Biochemist: The target is a rubrerythrin diiron-binding domain-containing protein from unclassified Candidatus Omnitrophota, possibly just one domain of it: MISKERLLAGLNESIYIEEGMITLYANFAKALLKETRDIEEKTKDKIIKLLSGLYRDSTRHKESIESLIKDITKSAINEY

The starting binder is a nanobody: QVQLVETGGGLVQTGGSLRLSCKASGRTSDVGNLGWFRQAPGKERDFVAKILVIFSLTTYADSVKGRFTISRDNASNMVYLLMNNLKPEDTAVYYCAAGKDDSIFLLGDEYMDYWGQGTQVTVSS

Structure prediction before any mutation:
């Protein structure tokens, strides 16, 4: 059993991690596009598609956690 | 189903500027990229610019690099093409297009899933 406060703190930490991953994917995609190295555009495109998928996954995870935080915040239950 | 409506075309003198706008509506969550294409009389429809929705990455046809800028307003589902230093060879019908893929380097019109009806840009000497 954990307190509502401690549960919410853990869920907020998880959001922080997801936001960090989202930033990482975006920065890598931008750096890859700006690279002057001799990397084939087809290869760059494959990597950008992968990063796009990872970004969407992290965004979906974040949205799910936000929804759960909202439900827990509105609940009268204080022990979980 | 995504609908695209272009505005902002017109007549402009060489060296002038225009900004085209494209309003996207419908199932816009399906859209991975948006772009602009153009078709001059008697020519094939050519790629102009593309923006990837995720990350806001952009790419341009070599003929417009440094003169044209594509941008997107997430809140309004608007895509813009700012055209500076216009030349007579920029005269064409400009089409807004949208694709489902998250590709920035697949530039042909065959990779686009939705098309606007086009807006005429005429650059006079």
């Amino acid at each position: 059993m954990i307190s509502k406060e401690r549960l919410l703190a853990g869920l907020n930490e998880s959001i922080y991690i997801e936001e960090g991953m989202i930033t990482l994917y975006a920065n890598f995609a931008k750096a890859l596009l700006k690279e002057t190295r001799d990397i084939e555009e087809k290869t760059k495109d494959k990597i950008i598609k992968l990063l796009s998928g990872l970004y969407r996954d992290s965004t979906r995870h974040k949205e799910s956690i936000e929804s759960l935080i909202k439900d827990i915040t509105k609940s009268a239950i204080n022990e979980y | 189903q995504v609908q695209l409506v272009e505005t902002g075309g017109g007549l402009v003198q060489t060296g002038g500027s225009l900004r085209l706008s494209c309003k996207a509506s419908g199932r816009t969550s399906d859209v991975g990229n948006l772009g602009w294409f153009r078709q001059a009389p008697g020519k094939e429809r050519d790629f102009v610019a593309k923006i990837l929705v995720i990350f806001s990455l952009t790419t341009y046809a070599d003929s417009v690099k440094g003169r044209f800028t594509i941008s997107r307003d997430n809140a309004s589902n608007m895509v813009y093409l700012l055209m500076n230093n216009l030349k007579p060879e920029d005269t064409a019908v400009y089409y807004c297009a949208a694709g489902k893929d998250d590709s920035i380097f697949l530039l042909g019109d065959e990779y686009m899933d939705y098309w606007g009806q086009g807006t005429q840009v005429t650059v006079s000497s």

Where do they meet?

Structural biologist: All structures and outcomes here are computed, with each effect resting on a model's rating of the interface rather than a measurement. Numbering is sequential along each chain, not by an antibody scheme. The site is helical. The binder's CDR2 lays Ile54, Phe55 and Leu57 against target residues including Ala29, Leu33, Ser52 and Tyr55. Its CDR3, from Asp101 to Phe105, reaches the target's charged Glu41, Lys44, Asp45, Lys49 and Arg56.

Biochemist: What does F55I/L106F do?

Structural biologist: The binder's Phe55 packs against the target's Tyr25, Ala26, Ala29, Leu51, Ser52 and Tyr55, while its Leu106 only grazes Asp45 and Lys49. Computed binding goes down, and no reliable pose emerges. Isoleucine may fill that patch less well than a flat ring, but this pair cannot separate the mutations.

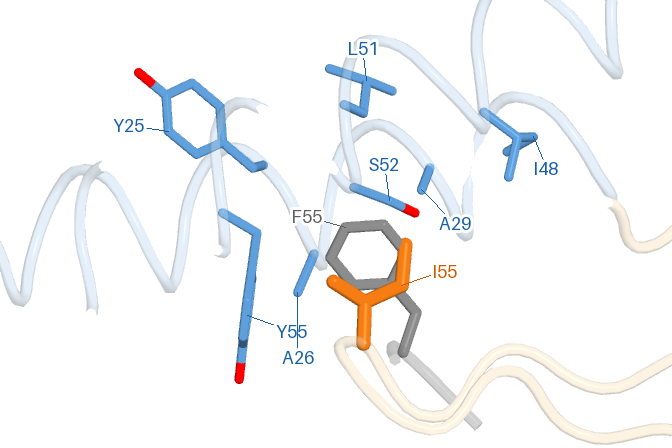
F55I near the target's Tyr25, Leu51 and Tyr55, with the old side chain gray, the new one orange and target residues blue. Only one of the repeated predictions is pictured each time, with dashes for its possible hydrogen bonds; some don't hold up in repeat predictions, and the text doesn't count them.

Biochemist: And D102A/F105W?

Structural biologist: The binder's Asp102 touches Ser52 and forms a salt bridge with Arg56; its Phe105 lies against Leu33, Glu41, Lys44 and Asp45. The pair is predicted to be neutral, so the starting design remains the current lead. Ala102 trades its contacts for the target's Ile48, and Trp105 adds Leu32 and Ile48. Extra packing may offset the lost bridge.

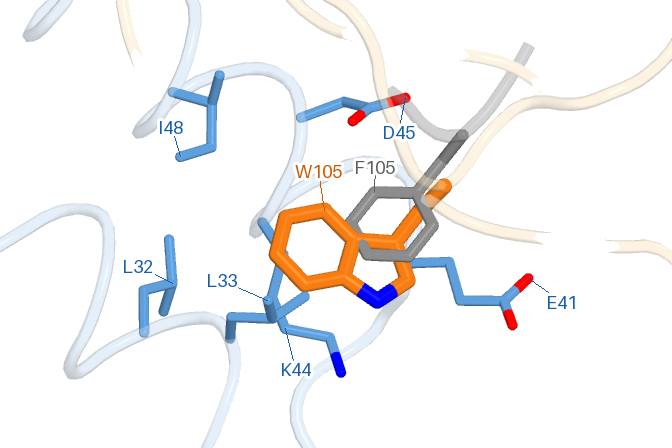
F105W among the target's Leu32, Leu33, Lys44 and Ile48.

Biochemist: What about L106F alone?

Structural biologist: Leu106, with its marginal hold on Asp45 and Lys49, gives way to a ring. The variant outperforms in silico and becomes the current lead. Phe106 packs against the target's Glu41, Lys42 and Asp45, and the binder's Phe105 gains Leu32 and Ile48, so the loop may be seated more snugly. This points to F55I as the liability in the earlier pair.

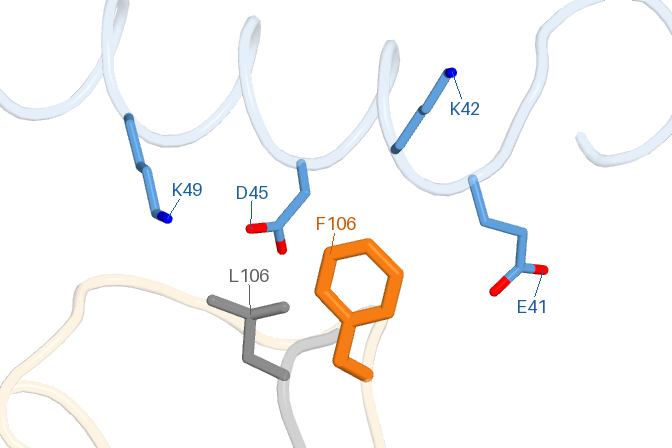
L106F beside the target's Glu41, Lys42 and Asp45.

Biochemist: How does S103R fare?

Structural biologist: The binder's Ser103 hydrogen-bonds to Asp45. Arginine there is expected to hurt. It rests against Asp45 without forming a salt bridge, and the binder's Asp101 loses Lys49. A long positive side chain may sit poorly near that target lysine.

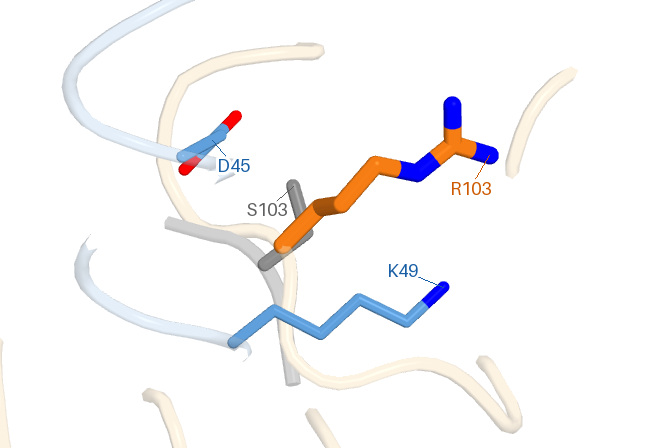
S103R with the target's Asp45 and Lys49.

Biochemist: And F55P/S103G?

Structural biologist: That removes the ring lying between the target's Ala29 and Tyr55, along with the hydroxyl bonded to Asp45. It is predicted to be severely damaging, and the model cannot place the binder with confidence. Proline restricts the backbone and glycine loosens it, so either loop could be disturbed.

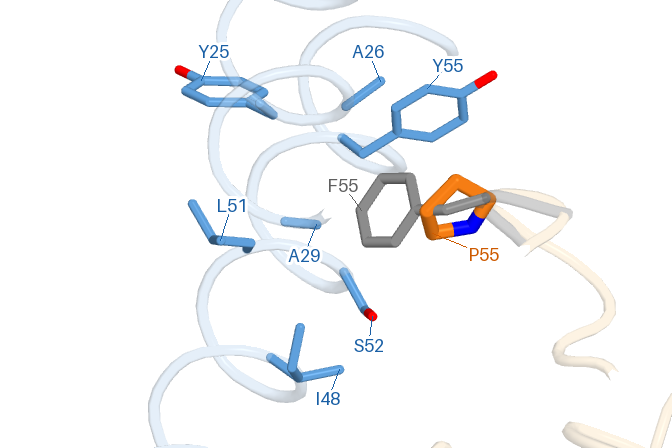
F55P overlaid on the earlier pose, near the target's Ala29, Leu51 and Tyr55.

Biochemist: What happens with I54L/S103E?

Structural biologist: The binder's Ile54 packs against Ser52, Tyr55 and Arg56, and Ser103 has its bond to Asp45. Computed binding goes down sharply, leaving no dependable pose. Glutamate could repel Asp45, and leucine branches differently from isoleucine, but their shares are unresolved.

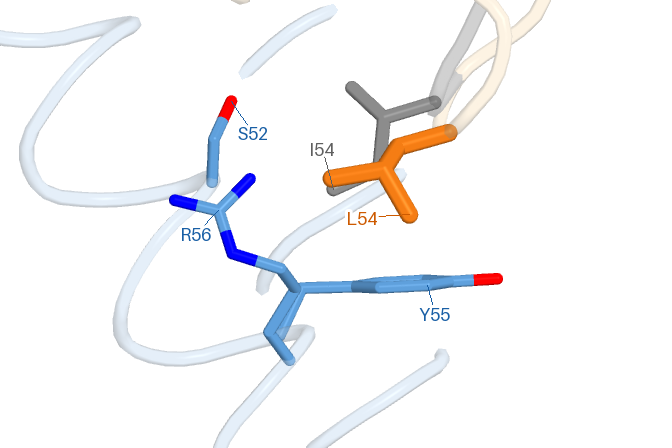
I54L beside the target's Ser52, Tyr55 and Arg56.

Biochemist: And I54N/F105M?

Structural biologist: Ile54 has those same partners, while the binder's Phe105 nestles among Leu32, Leu33, Glu41, Lys44 and Ile48. The variant underperforms badly in silico, with no convincing placement. Making one nonpolar contact polar and swapping a rigid ring for a flexible chain could each cost packing.

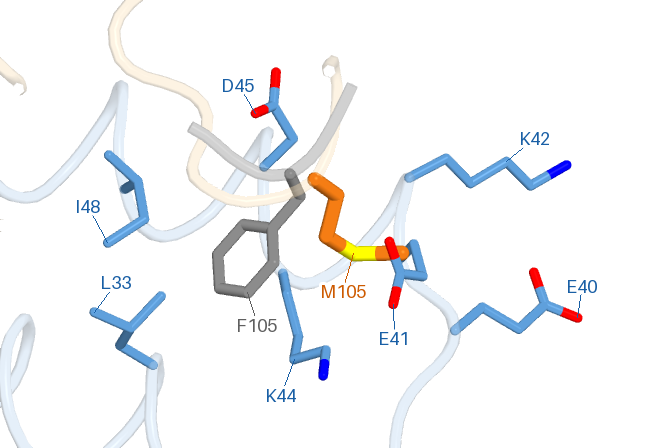
F105M overlaid on the earlier pose, near the target's Leu33, Lys44 and Ile48.

Biochemist: What does D101G do?

Structural biologist: The binder's Asp101 packs against Lys49 and forms a salt bridge with it. Glycine is predicted to be tolerated, and the current lead stays. Gly101 makes no lasting target contact, suggesting that the bridge contributes little, perhaps because water competes for both charges.

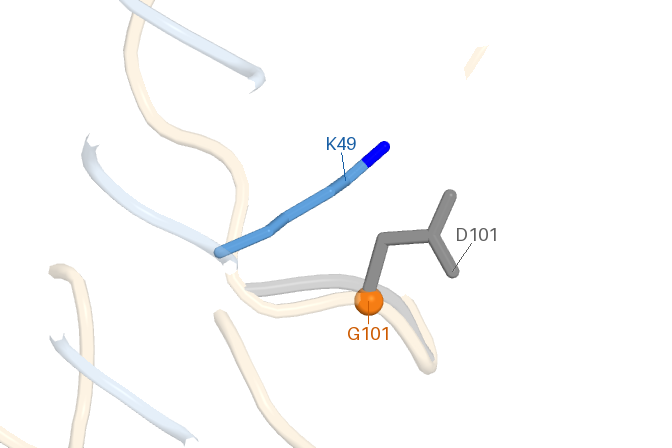
D101G near the target's Lys49.

Biochemist: And F55Q?

Structural biologist: The binder's Phe55 covers Ala26, Ala29, Leu51, Ser52 and Tyr55. Glutamine is predicted to be strongly deleterious, and no trustworthy pose results. This mutation stands alone, so the position itself matters. A flexible amide is probably a poor cover for this largely nonpolar patch.

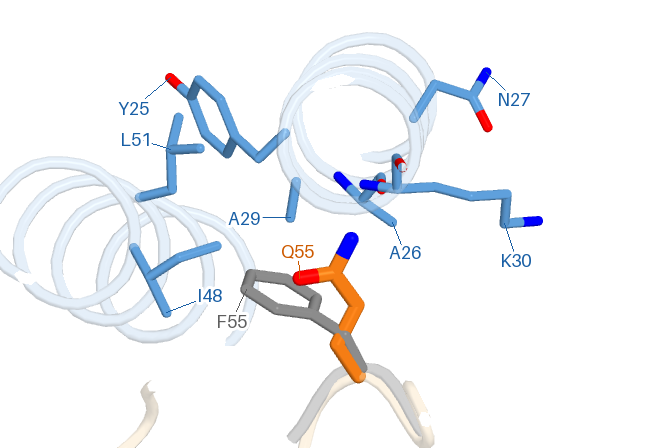
F55Q overlaid on the earlier pose, near the target's Ala26, Ala29 and Leu51.

Biochemist: How about D102W/S103N?

Structural biologist: The binder's Asp102 contacts Ser52 and pairs with Arg56, and Ser103 bonds to Asp45. Replacing both is expected to hurt. Trp102 lies against Lys49, Ser52 and Arg56, and Asn103 against Asp45, but neither keeps the polar bond. The binder's Phe105 also loses Leu32 and Ile48, so the added bulk may unseat the loop.

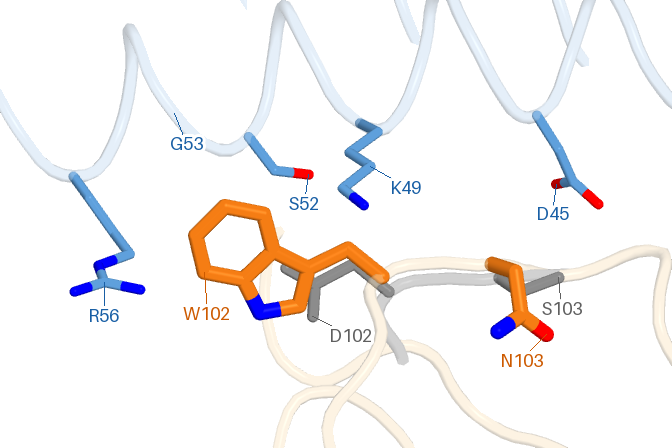
D102W and S103N near the target's Asp45, Lys49, Ser52 and Arg56.

Biochemist: What about S103I?

Structural biologist: Ser103 again gives up its hydrogen bond to Asp45. Computed binding goes up, making this the current lead. Ile103 packs against Asp45, the binder's Ile104 gains Ile48, and the backbone at Phe105 and Phe106 now hydrogen-bonds to Asp45. An uncharged, branched side chain may hold the loop in a shape that suits that aspartate better.

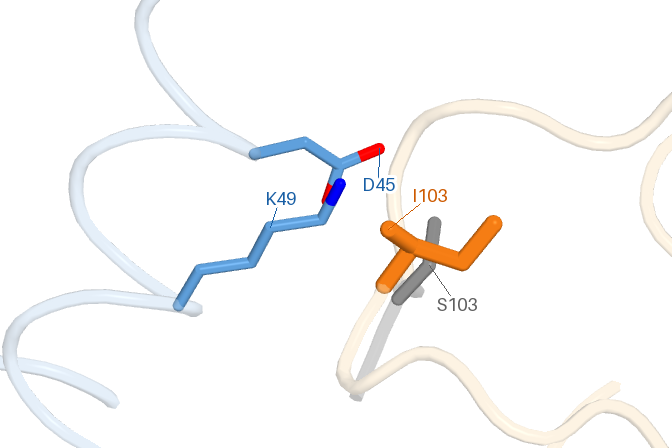
S103I beside the target's Asp45 and Lys49.

Biochemist: And F105Y?

Structural biologist: The binder's Phe105 touches Leu32, Leu33, Glu41, Lys44, Asp45 and Ile48. Adding a hydroxyl is predicted to be deleterious. Tyr105 hydrogen-bonds to the backbone of Leu33 but loses Leu32 and Ile48, and the binder's Ile104 also lets go of Ile48. Satisfying the hydroxyl apparently costs more valuable nonpolar packing.

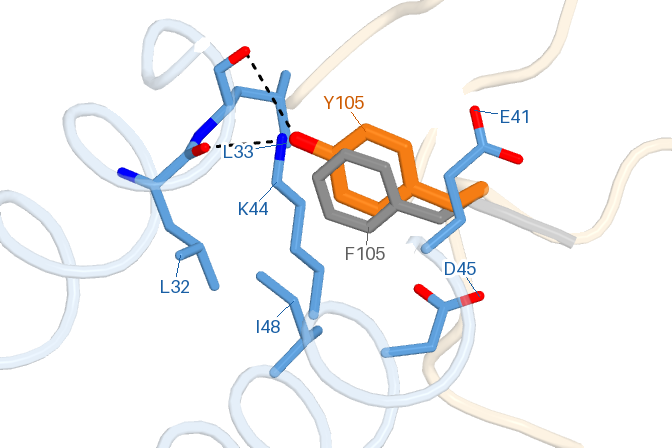
F105Y among the target's Leu32, Leu33 and Ile48.

Biochemist: What does D101E do?

Structural biologist: In the current lead, the binder's Asp101 simply rests against Lys49. Lengthening it is predicted to be neutral and is not carried forward. Glu101 does form a salt bridge with Lys49, but as glycine suggested, that pairing seems to matter little.

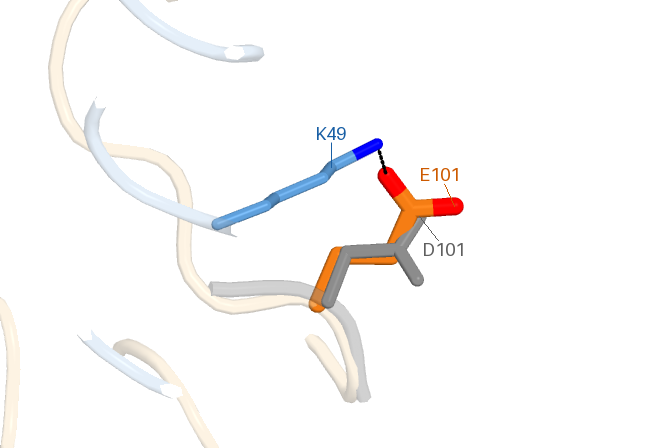
D101E with the target's Lys49.

Biochemist: And T58L?

Structural biologist: The binder's Thr58 only brushes Leu33. Leucine is predicted to be tolerated, without displacing the current lead. Its contact is just as faint, so the position is probably too peripheral for a larger nonpolar side chain to pay off.

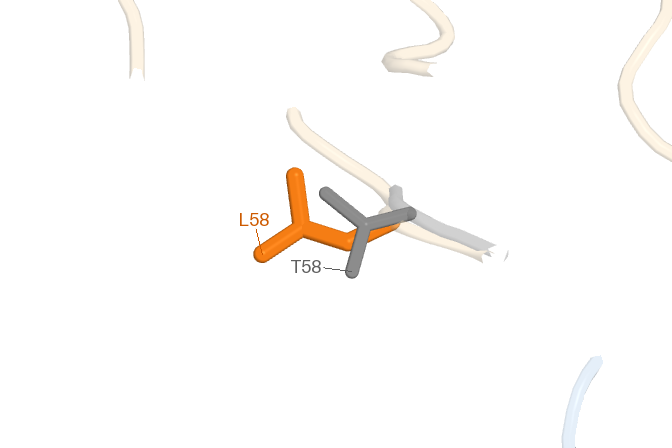
T58L, with no target residue close enough to be drawn.

Biochemist: What happens with L52V/I54K?

Structural biologist: The binder's Leu52 skims Ile48, and its Ile54 packs against the target's Ser52, Tyr55 and Arg56. The pair is predicted to be highly damaging. The binder shifts to a different pose, where Val52 has no stable contact and Lys54 forms a salt bridge with Asp45. Lysine may be unwelcome beside Arg56, though valine could contribute too.

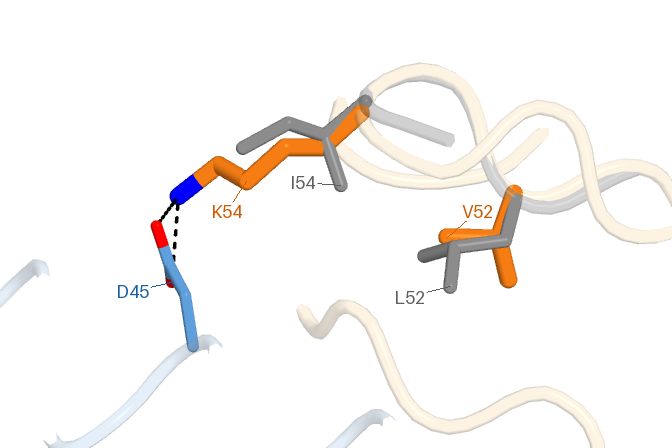
I54K and L52V with the target's Asp45, the old binder overlaid on the new pose.

Biochemist: And K100L/F106L?

Structural biologist: The binder's Lys100 has no steady partner on the target. Its Phe106 packs against Glu41, Lys42 and Asp45, with a backbone bond to Asp45. The pair is predicted to be advantageous and becomes the current lead. Leu100 still makes no steady contact and Leu106 keeps the same ones, so contacts do not explain the gain, and neither mutation can take sole credit. The ring at 106 is apparently dispensable in this setting.

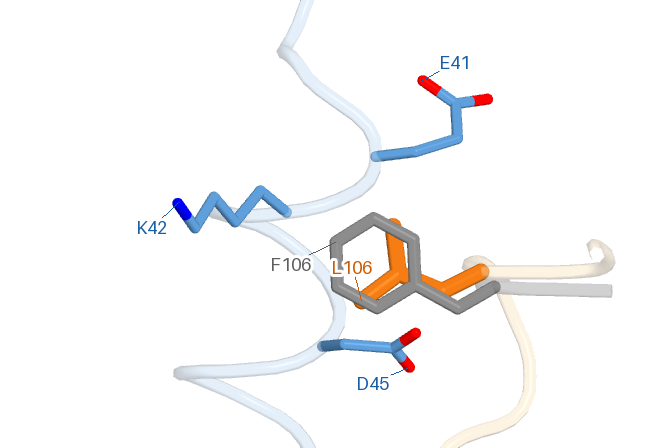
F106L beside the target's Glu41, Lys42 and Asp45.

Biochemist: How does F55Y fare?

Structural biologist: The binder's Phe55 sits among the target's Tyr25, Ala26, Ala29, Leu51, Ser52 and Tyr55. With tyrosine, computed binding goes down steeply, and no credible pose remains. The patch may offer the hydroxyl neither room nor a partner, so an aromatic ring alone seems insufficient.

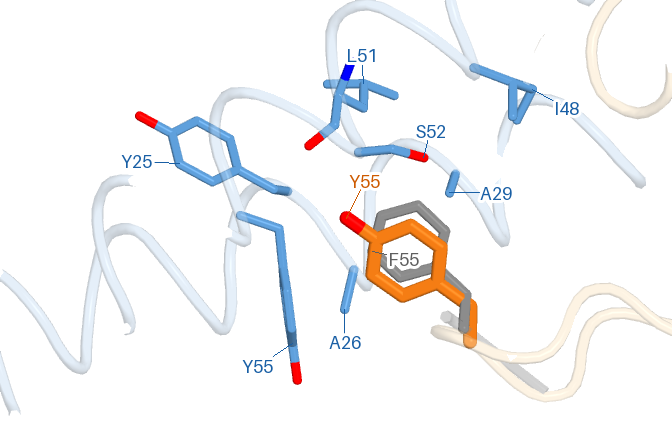
F55Y overlaid on the earlier pose, near the target's Tyr25, Ala26 and Leu51.

Biochemist: Which design comes out best overall?

Structural biologist: The one differing from the start by K100L/S103I, with position 106 back at leucine: QVQLVETGGGLVQTGGSLRLSCKASGRTSDVGNLGWFRQAPGKERDFVAKILVIFSLTTYADSVKGRFTISRDNASNMVYLLMNNLKPEDTAVYYCAAGLDDIIFLLGDEYMDYWGQGTQVTVSS

It far outperforms the starting design in silico, although the predicted interface is only moderately confident.

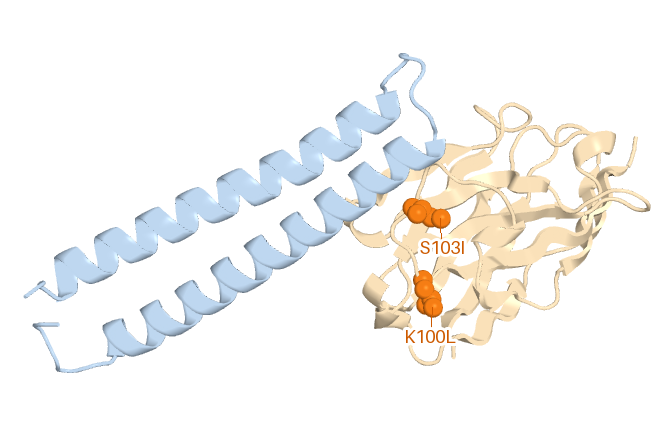
The final complex, with the target pale blue, the binder pale orange and side chains that differ from the start as orange spheres.

Biochemist: So what does this target want from a binder?

Structural biologist: The predictions favor nonpolar packing from both loops. In CDR2, they favor phenylalanine at 55, against the target's Ala29, Leu51 and Tyr55, flanked by Ile54 and Leu57. Ile54 is only ever changed in pairs, and Leu57 never, so their requirements are less certain.

In CDR3, they favor isoleucine at 103 and phenylalanine at 105, the latter reaching the target's Leu32, Leu33 and Ile48, while the binder's backbone from 104 to 106 hydrogen-bonds to Asp45. Position 106 accepts phenylalanine or leucine, the latter doing best alongside Leu100. Asp102 retains its bridge to Arg56, but may be replaceable, and positions 58 and 101 offer little.

They argue against replacing the binder's Phe55, even with tyrosine, and against tyrosine at 105, arginine at 103, or trading nonpolar packing for a new hydrogen bond or salt bridge.